Interviewer: The target is Coenzyme Q-binding protein COQ10 START domain-containing protein: MKRYFEHHVPHLPDRMFALVADLEAYPRFIPNCKAMSVRGENGSPNVRYAKMTLSFGPVTQAYTSKVTLDPAARTISAKATDGPFAYLDSVWSFEPEGMGTRIRFEIDFKISNPLIAAVAEPAFAAKQQEILDAFVEEADRRYGD

The starting minibinder is: DLILLIIERGGKVTIFEFENVDEIVEKAKEIYEEIKKGGPKVAIRSESEKDKEEMALALLFLVNRLEKEANQ

In silico complex, binder last:
């Protein structure tokens, strides 16, 4: 299942890149995110392994993504390495637009269990809009006037 | 409000009822047993779209966790 989101923010592209790259801050503002544990990769300073802990009701589960930061392109890509996904691939990009940024977020995912996928894929896709909204609100809090 | 988890297999229907998403843990083993038998259709009904979405995601991660525990 593919979803694409875009939104204009009145904040500089490098600031938006830095916000989304601030993985360890996510539990403070990302919906349902309870913890984040981040490890680097030797010899690859732009690669992170991010273990995100999520809660939905009483159910708490973590999954790990390989995150690649590209400051020159101003992109942040992630690929899930475990969890309930056959695949979960995402790309953030931050392009100059006027005095601010056109943020773009693309996600492509598939739930491994086909019996659950019919109910879970629409719900997971809807959650992605909430996550985008949370980043916009946090950007306004950090950088806004 | 009422949340229904509906599992249908071969014309037989099993319904789990919840007043909120938190109650899923009380029925976790029964839900997992129904799902792991294979071949069911799963549906969630609620008047609250937020509760329906949260229950769907709770179910996803619950089943994934129980599958991993069963395979250890």
């Amino acid at each position: 299942m593919k979803r694409y989101f875009e939104h204009h923010v009145p904040h500089l592209p490098d600031r938006m890149f830095a916000l989304v790259a601030d993985l360890e801050a996510y539990p403070r503002f990302i919906p349902n995110c309870k913890a984040m544990s981040v490890r680097g990769e030797n010899g690859s300073p732009n690669v992170r392994y991010a273990k995100m802990t999520l809660s939905f009701g009483p159910v708490t589960q973590a999954y790990t993504s390989k995150v690649t930061l590209d400051p020159a392109a101003r992109t942040i890509s992630a690929k899930a390495t475990d969890g309930p996904f056959a695949y979960l691939d995402s790309v953030w990009s931050f392009e100059p637009e006027g005095m601010g940024t056109r943020i773009r977020f693309e996600i492509d995912f598939k739930i491994s269990n086909p019996l659950i996928a019919a109910v879970a894929e629409p719900a997971f896709a809807a959650k992605q809009q909430e996550i985008l909204d949370a980043f916009v609100e946090e950007a306004d809090r950090r950088y806004g006037d | 409000d009422l949340i229904l988890l509906i599992i249908e297999r071969g014309g037989k229907v099993t319904i789990f009822e919840f007043e909120n998403v938190d109650e899923i843990v009380e029925k976790a083993k029964e839900i997992y047993e129904e799902i792991k038998k294979g071949g069911p259709k799963v549906a969630i009904r609620s008047e609250s779209e937020k509760d329906k979405e949260e229950m769907a995601l709770a179910l996803l991660f619950l089943v994934n966790r129980l599958e991993k525990e069963a395979n250890q």

Designer: Every structure and outcome here is predicted, and none is measured.

Interviewer: Is L to Y at position 60, with K to H at position 68, an upgrade over the starting binder?

Designer: No, it's a predicted downgrade. In the binder's second helix, Y60 keeps leucine's contacts with target P84, I111, I116 and A120 and adds backbone hydrogen bonds to P84 and S112. But binder E54 loses target F56 and G57, so the bulkier ring may disturb the fit. Position 68 has no steady contact either way.

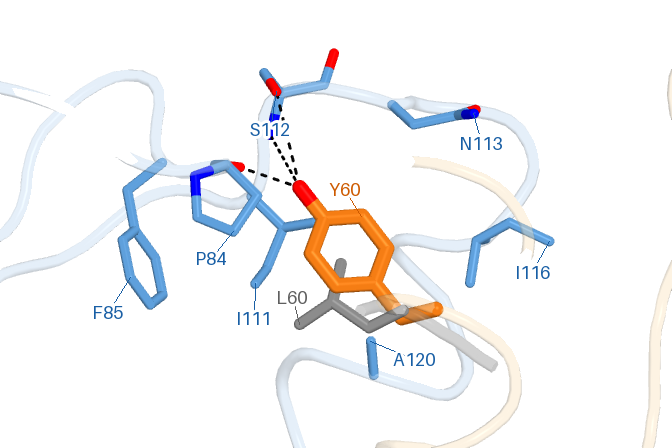
L to Y at position 60 near target P84, I111, S112 and I116, with the old side chain gray, the new one orange and target residues blue. Only one of the repeated predictions is pictured each time, with dashes for its possible hydrogen bonds; the description keeps to bonds found in a majority of the models.

Interviewer: True or false: I to A at position 44, E to K at 54 and F to N at 61 weaken binding.

Designer: True, it is predicted to be far weaker, with no reliable placement. Binder I44 originally meets target V119, E54 meets F56 and G57, and F61 nestles among L54, F56, Q61 and P84. Losing hydrophobic bulk and reversing a charge could each hurt.

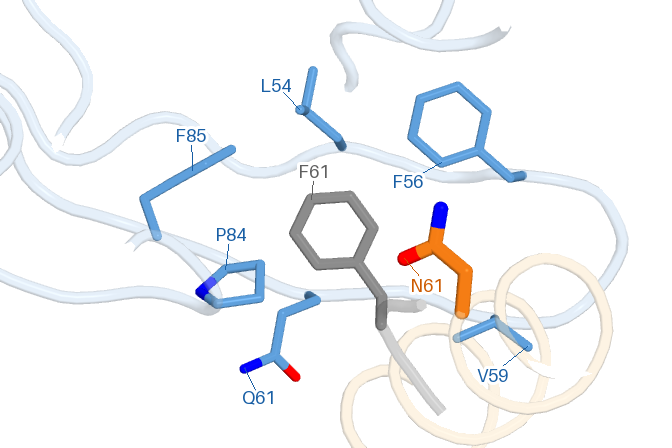
F to N at position 61, overlaid on the earlier pose, near target L54, F56, Q61 and P84.

Interviewer: Would A to L at position 43, E to R at 53 and A to G at 56 bind weaker or stronger?

Designer: Weaker, the prediction says. Binder R53 turns a like-charge pairing with target E130 into a salt bridge, but G56 loses alanine's contact with target V119, and binder E54 lets go of the target. Position 43 still only grazes V119. Glycine may loosen the helix enough to outweigh the bridge.

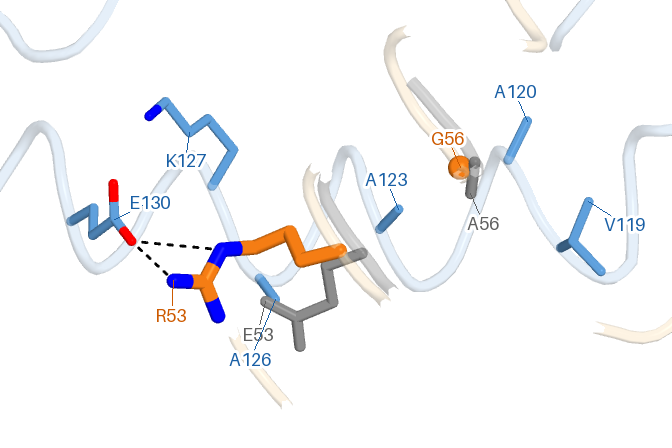
E to R at position 53 and A to G at 56, near target V119, A123 and E130.

Interviewer: What would you expect from V to P at position 13 and K to Y at 29?

Designer: Expect stronger binding, and this design becomes the reference. Neither position, in the binder's second strand and first helix, steadily touches the target before or after, so contacts don't explain the gain.

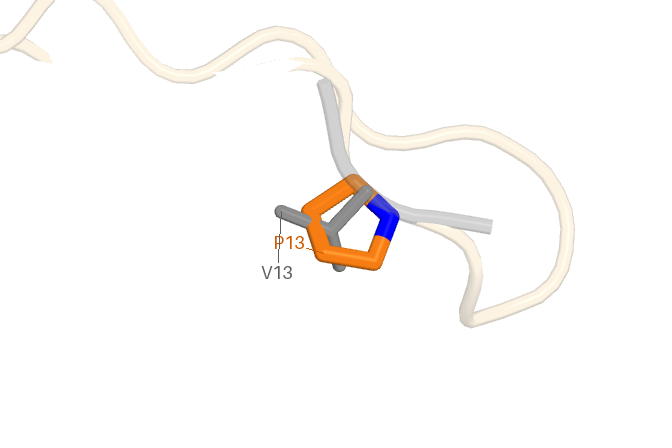
V to P at position 13, with no target residue close enough to draw.

Interviewer: Might V to A at position 21 and K to R at 68 make it a weaker binder?

Designer: Yes, weaker in the prediction. Binder V21 rests against target G57, whereas alanine only brushes P58, perhaps being too short for that loop. Position 68 also loses a faint contact with target Q61.

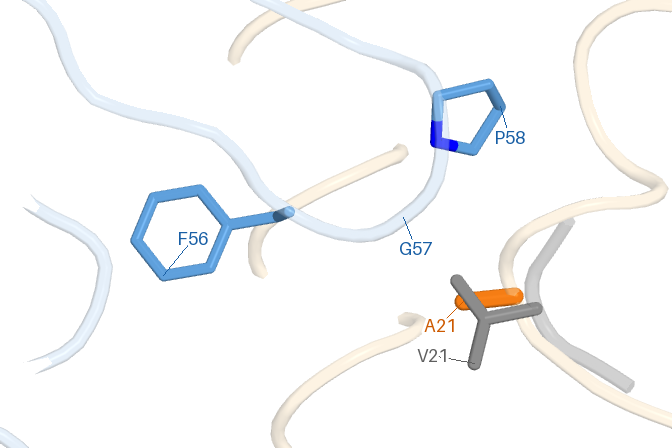
V to A at position 21, near target G57 and P58.

Interviewer: Following L to E at position 57, L to M at 59 and R to Q at 65, how does it compare?

Designer: Predicted binding is far worse than the reference, with no dependable pose. Binder L57 lies against target F56, A123 and F124, while L59 and R65 make only glancing contacts. Burying a charge at 57 is the likeliest cause, though it isn't isolated.

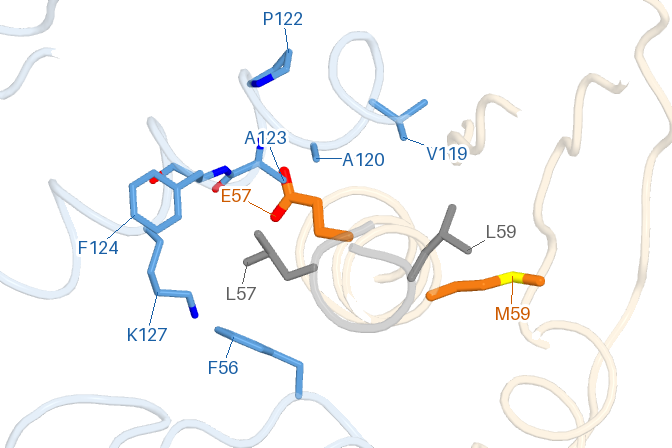
L to E at position 57 and L to M at 59, overlaid on the earlier pose, near target F56, V119, A123 and F124.

Interviewer: Is A to E at position 58 an upgrade?

Designer: No, it's a large predicted downgrade. Binder A58 fits against target F56 and V59, and glutamate keeps only F56. Binder V21, I24 and V42 lose contacts too, suggesting that this snug, nonpolar spot cannot take a longer, charged side chain.

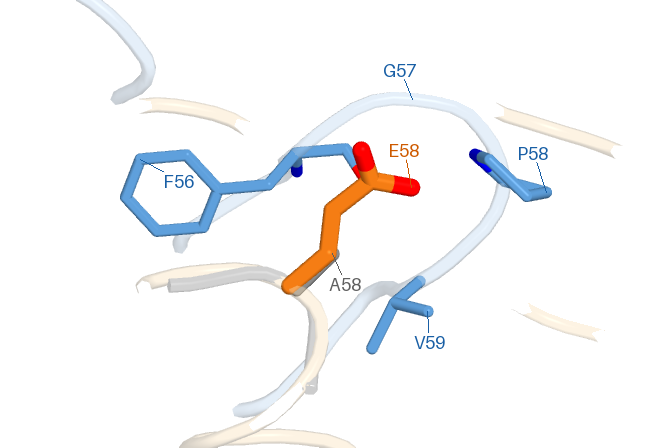
A to E at position 58, near target F56 and V59.

Interviewer: True or false: V to I at position 42 weakens binding.

Designer: False; predicted binding barely shifts, so the reference stays. In the binder's third strand, isoleucine keeps valine's contact with target V119 and also reaches L115. Either branched hydrophobic residue seems to suffice.

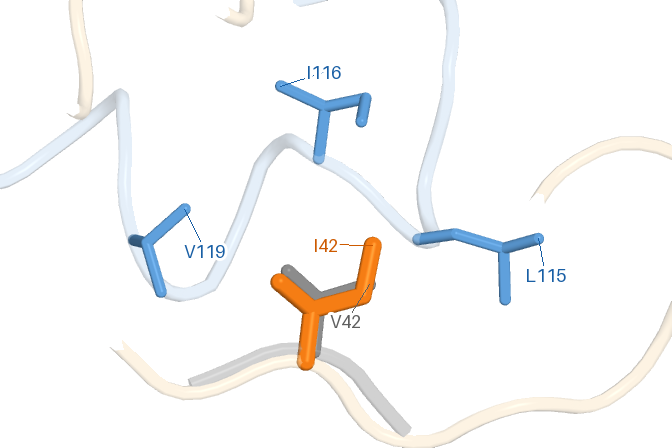
V to I at position 42, near target L115 and V119.

Interviewer: Would V to E at position 42 bind weaker or stronger?

Designer: Much weaker, by prediction. Glutamate loses target V119 and the binder shifts. Its V21, I24 and T25-side helix face leaves the target's G57–P58 loop, while its L5 and Y29 find new contacts. The hydrophobic patch around V119 probably rejects the charge.

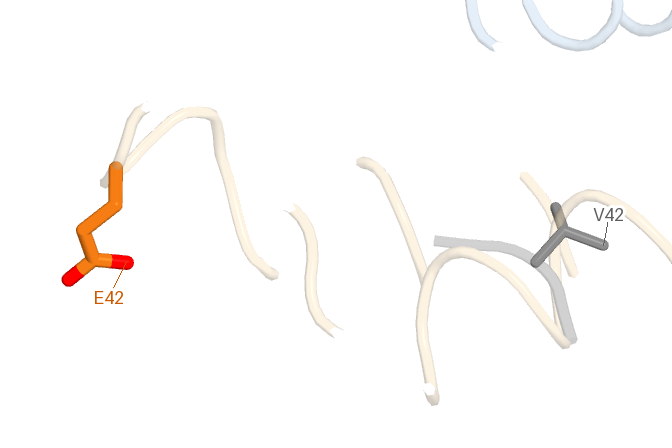
V to E at position 42, with the old binder overlaid on the new pose and no target residue close enough to draw.

Interviewer: What would you expect from L to H at position 59, L to Y at 62 and R to T at 65?

Designer: Expect far weaker binding, with no trustworthy pose. In the reference, binder L62 contacts target V59, L59 skims I116 and V119, and R65 skims T60 and Q61. More polar rings may suit the leucine sites poorly, but the substitutions can't be separated.

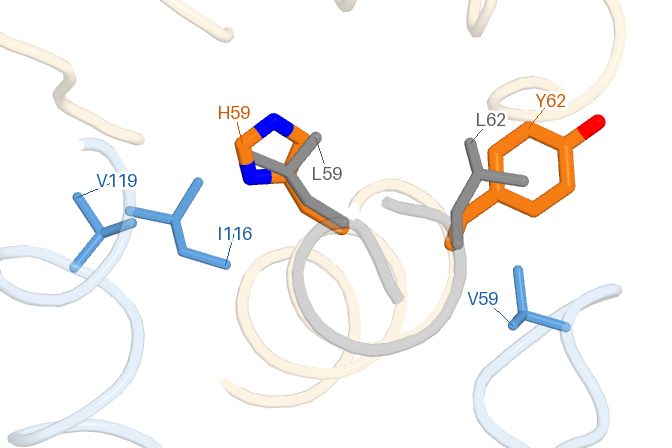
L to H at position 59 and L to Y at 62, near target V59, I116 and V119.

Interviewer: I wonder whether P to I at position 40 makes it weaker.

Designer: Not weaker; it is predicted to be stronger, and becomes the reference. This binder loop residue touches target L115 both before and after. Isoleucine may fit that leucine better, or free the loop from proline's constraint.

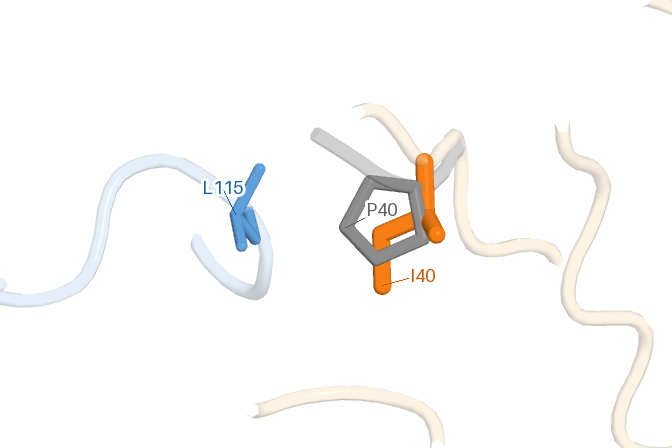
P to I at position 40, beside target L115.

Interviewer: Following E to Q at position 67, how does it compare?

Designer: It is predicted to bind comparably, and isn't kept. Binder E67's hydrogen bond to target N113 disappears, while binder I35 gains contact with target I116. That bond seems dispensable, or the gain offsets it.

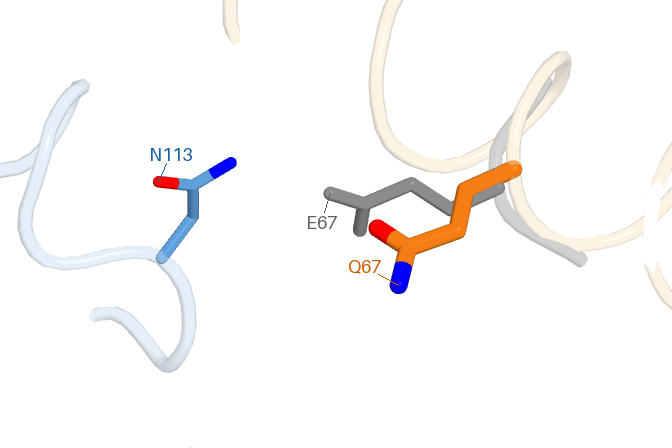
E to Q at position 67, beside target N113.

Interviewer: Are V to T at position 25, I to V at 40 and E to D at 54 an upgrade?

Designer: Yes, a predicted upgrade, and all are carried forward. Binder T25 and V40 still meet target P58 and L115. The shorter D54 trades contacts with target F56 and G57 for a salt bridge to K127. Binder N64 gains a hydrogen bond to target Q61, though binder K50 now sits near the like-charged K127. The bridge plausibly helps, but no design isolates it.

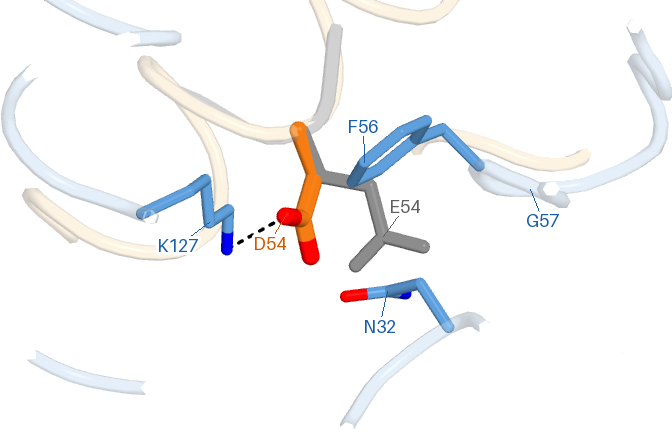
E to D at position 54, near target F56, G57 and K127.

Interviewer: True or false: T to V at position 25, I to L at 35 and V to A at 63 weaken binding.

Designer: True, as predicted. Binder position 25 keeps target P58, and 35 remains peripheral. A63 scarcely reaches target I116, which valine covered, and binder N64 and E67 lose their hydrogen bonds. Shrinking 63 may unseat that end of the helix.

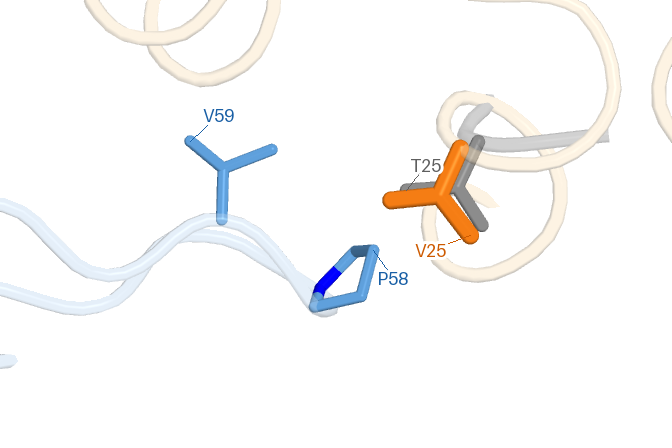
T to V at position 25, near target P58 and V59.

Interviewer: Would D to N at position 22 bind weaker or stronger?

Designer: Probably neither; the predictions are roughly equal, so the reference stays. In the binder's first helix, aspartate grazes target G57 and P58, and asparagine settles closer against P58. Charge seems to matter little here.

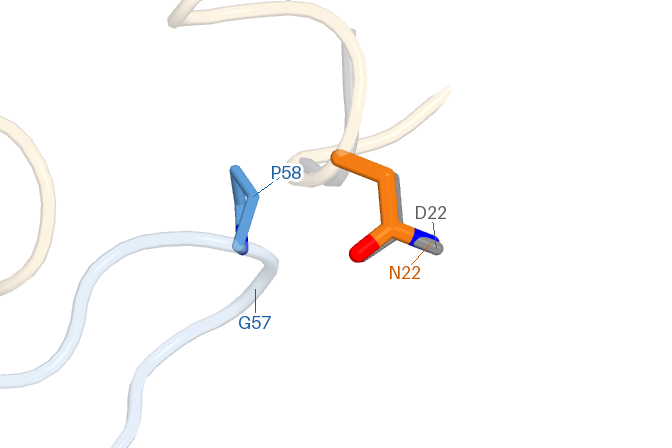
D to N at position 22, near target G57 and P58.

Interviewer: What would you expect from D to N at position 22 with R to K at 45?

Designer: Expect roughly unchanged binding. Binder N22 again meets target P58, and strand position 45 stays positive without steadily touching the target.

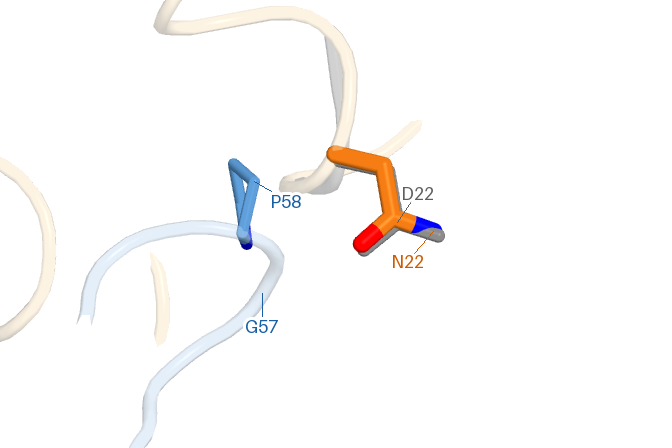
D to N at position 22 in this design, near target G57 and P58.

Interviewer: Might L to Y at position 4, T to E at 25 and G to N at 39 make it weaker?

Designer: Not weaker, just equivalent in the prediction, and not kept. Binder positions 4 and 39 have no steady contact. E25 touches target P58 as threonine does, perhaps because this edge leaves its charge exposed to water.

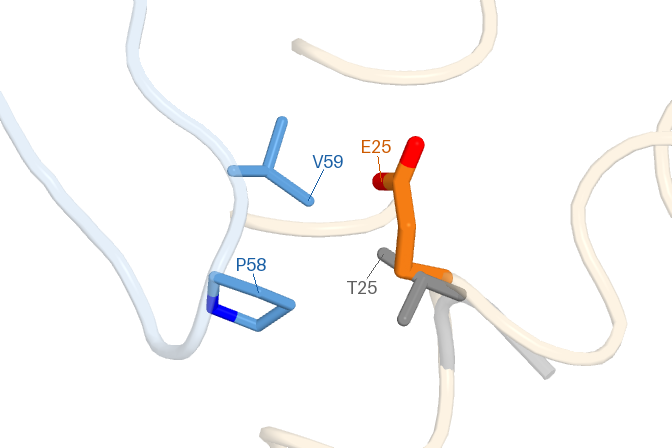
T to E at position 25, near target P58 and V59.

Interviewer: Following D to N at position 22, G to N at 39 and K to R at 50, how does it compare?

Designer: Predicted binding is comparable to the reference. Binder N22 only grazes the target, and N39 has no steady contact. R50 adds a salt bridge to target E130 but stays near K127, so attraction and repulsion may balance.

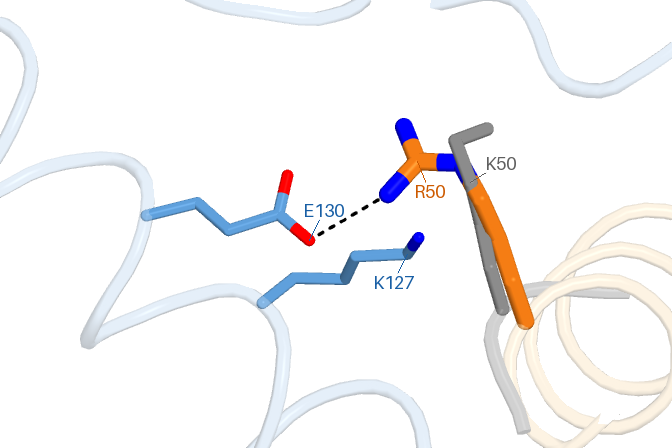
K to R at position 50, near target K127 and E130.

Interviewer: Which design is best overall?

Designer: The one carrying P13, T25, Y29, V40 and D54, predicted to bind far better than the start: DLILLIIERGGKPTIFEFENVDEITEKAYEIYEEIKKGGVKVAIRSESEKDKEDMALALLFLVNRLEKEANQ

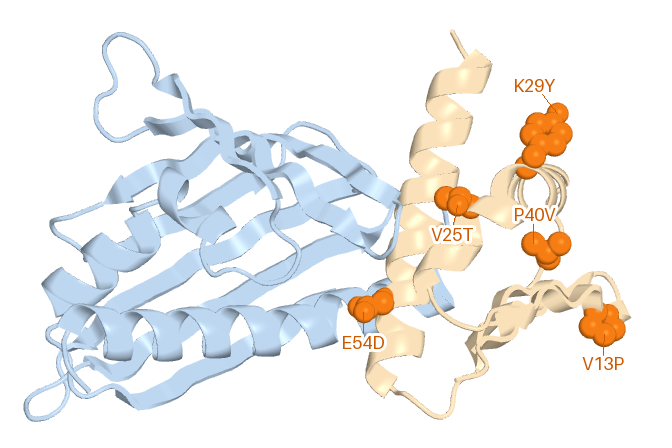
The final complex, with the target pale blue, the binder pale orange and side chains that differ from the start as orange spheres.

Interviewer: What does this target want from a binder?

Designer: The predictions favor a hydrophobic face on the binder's second helix. Its L57 meets target F56, A123 and F124; L60 meets P84, I111, I116 and A120; and F61 meets L54, F56, V59 and P84. Small alanines at binder 56 and 58, with L62 and V63, complete that face. On the flanks, they favor binder V21 against target G57, branched hydrophobic residues at 40 and 42 against L115 and V119, and aspartate at 54 facing K127. Binder positions 22, 25 and 67 look tolerant.

They argue most clearly against glutamate at binder 42 or 58. Combined substitutions also caution against polar residues at 57 or 61, tyrosine at 60 or 62, and shrinking 21, 44, 56 or 63. An added hydrogen bond or salt bridge is no guarantee of better predicted binding, especially when neighboring contacts are lost.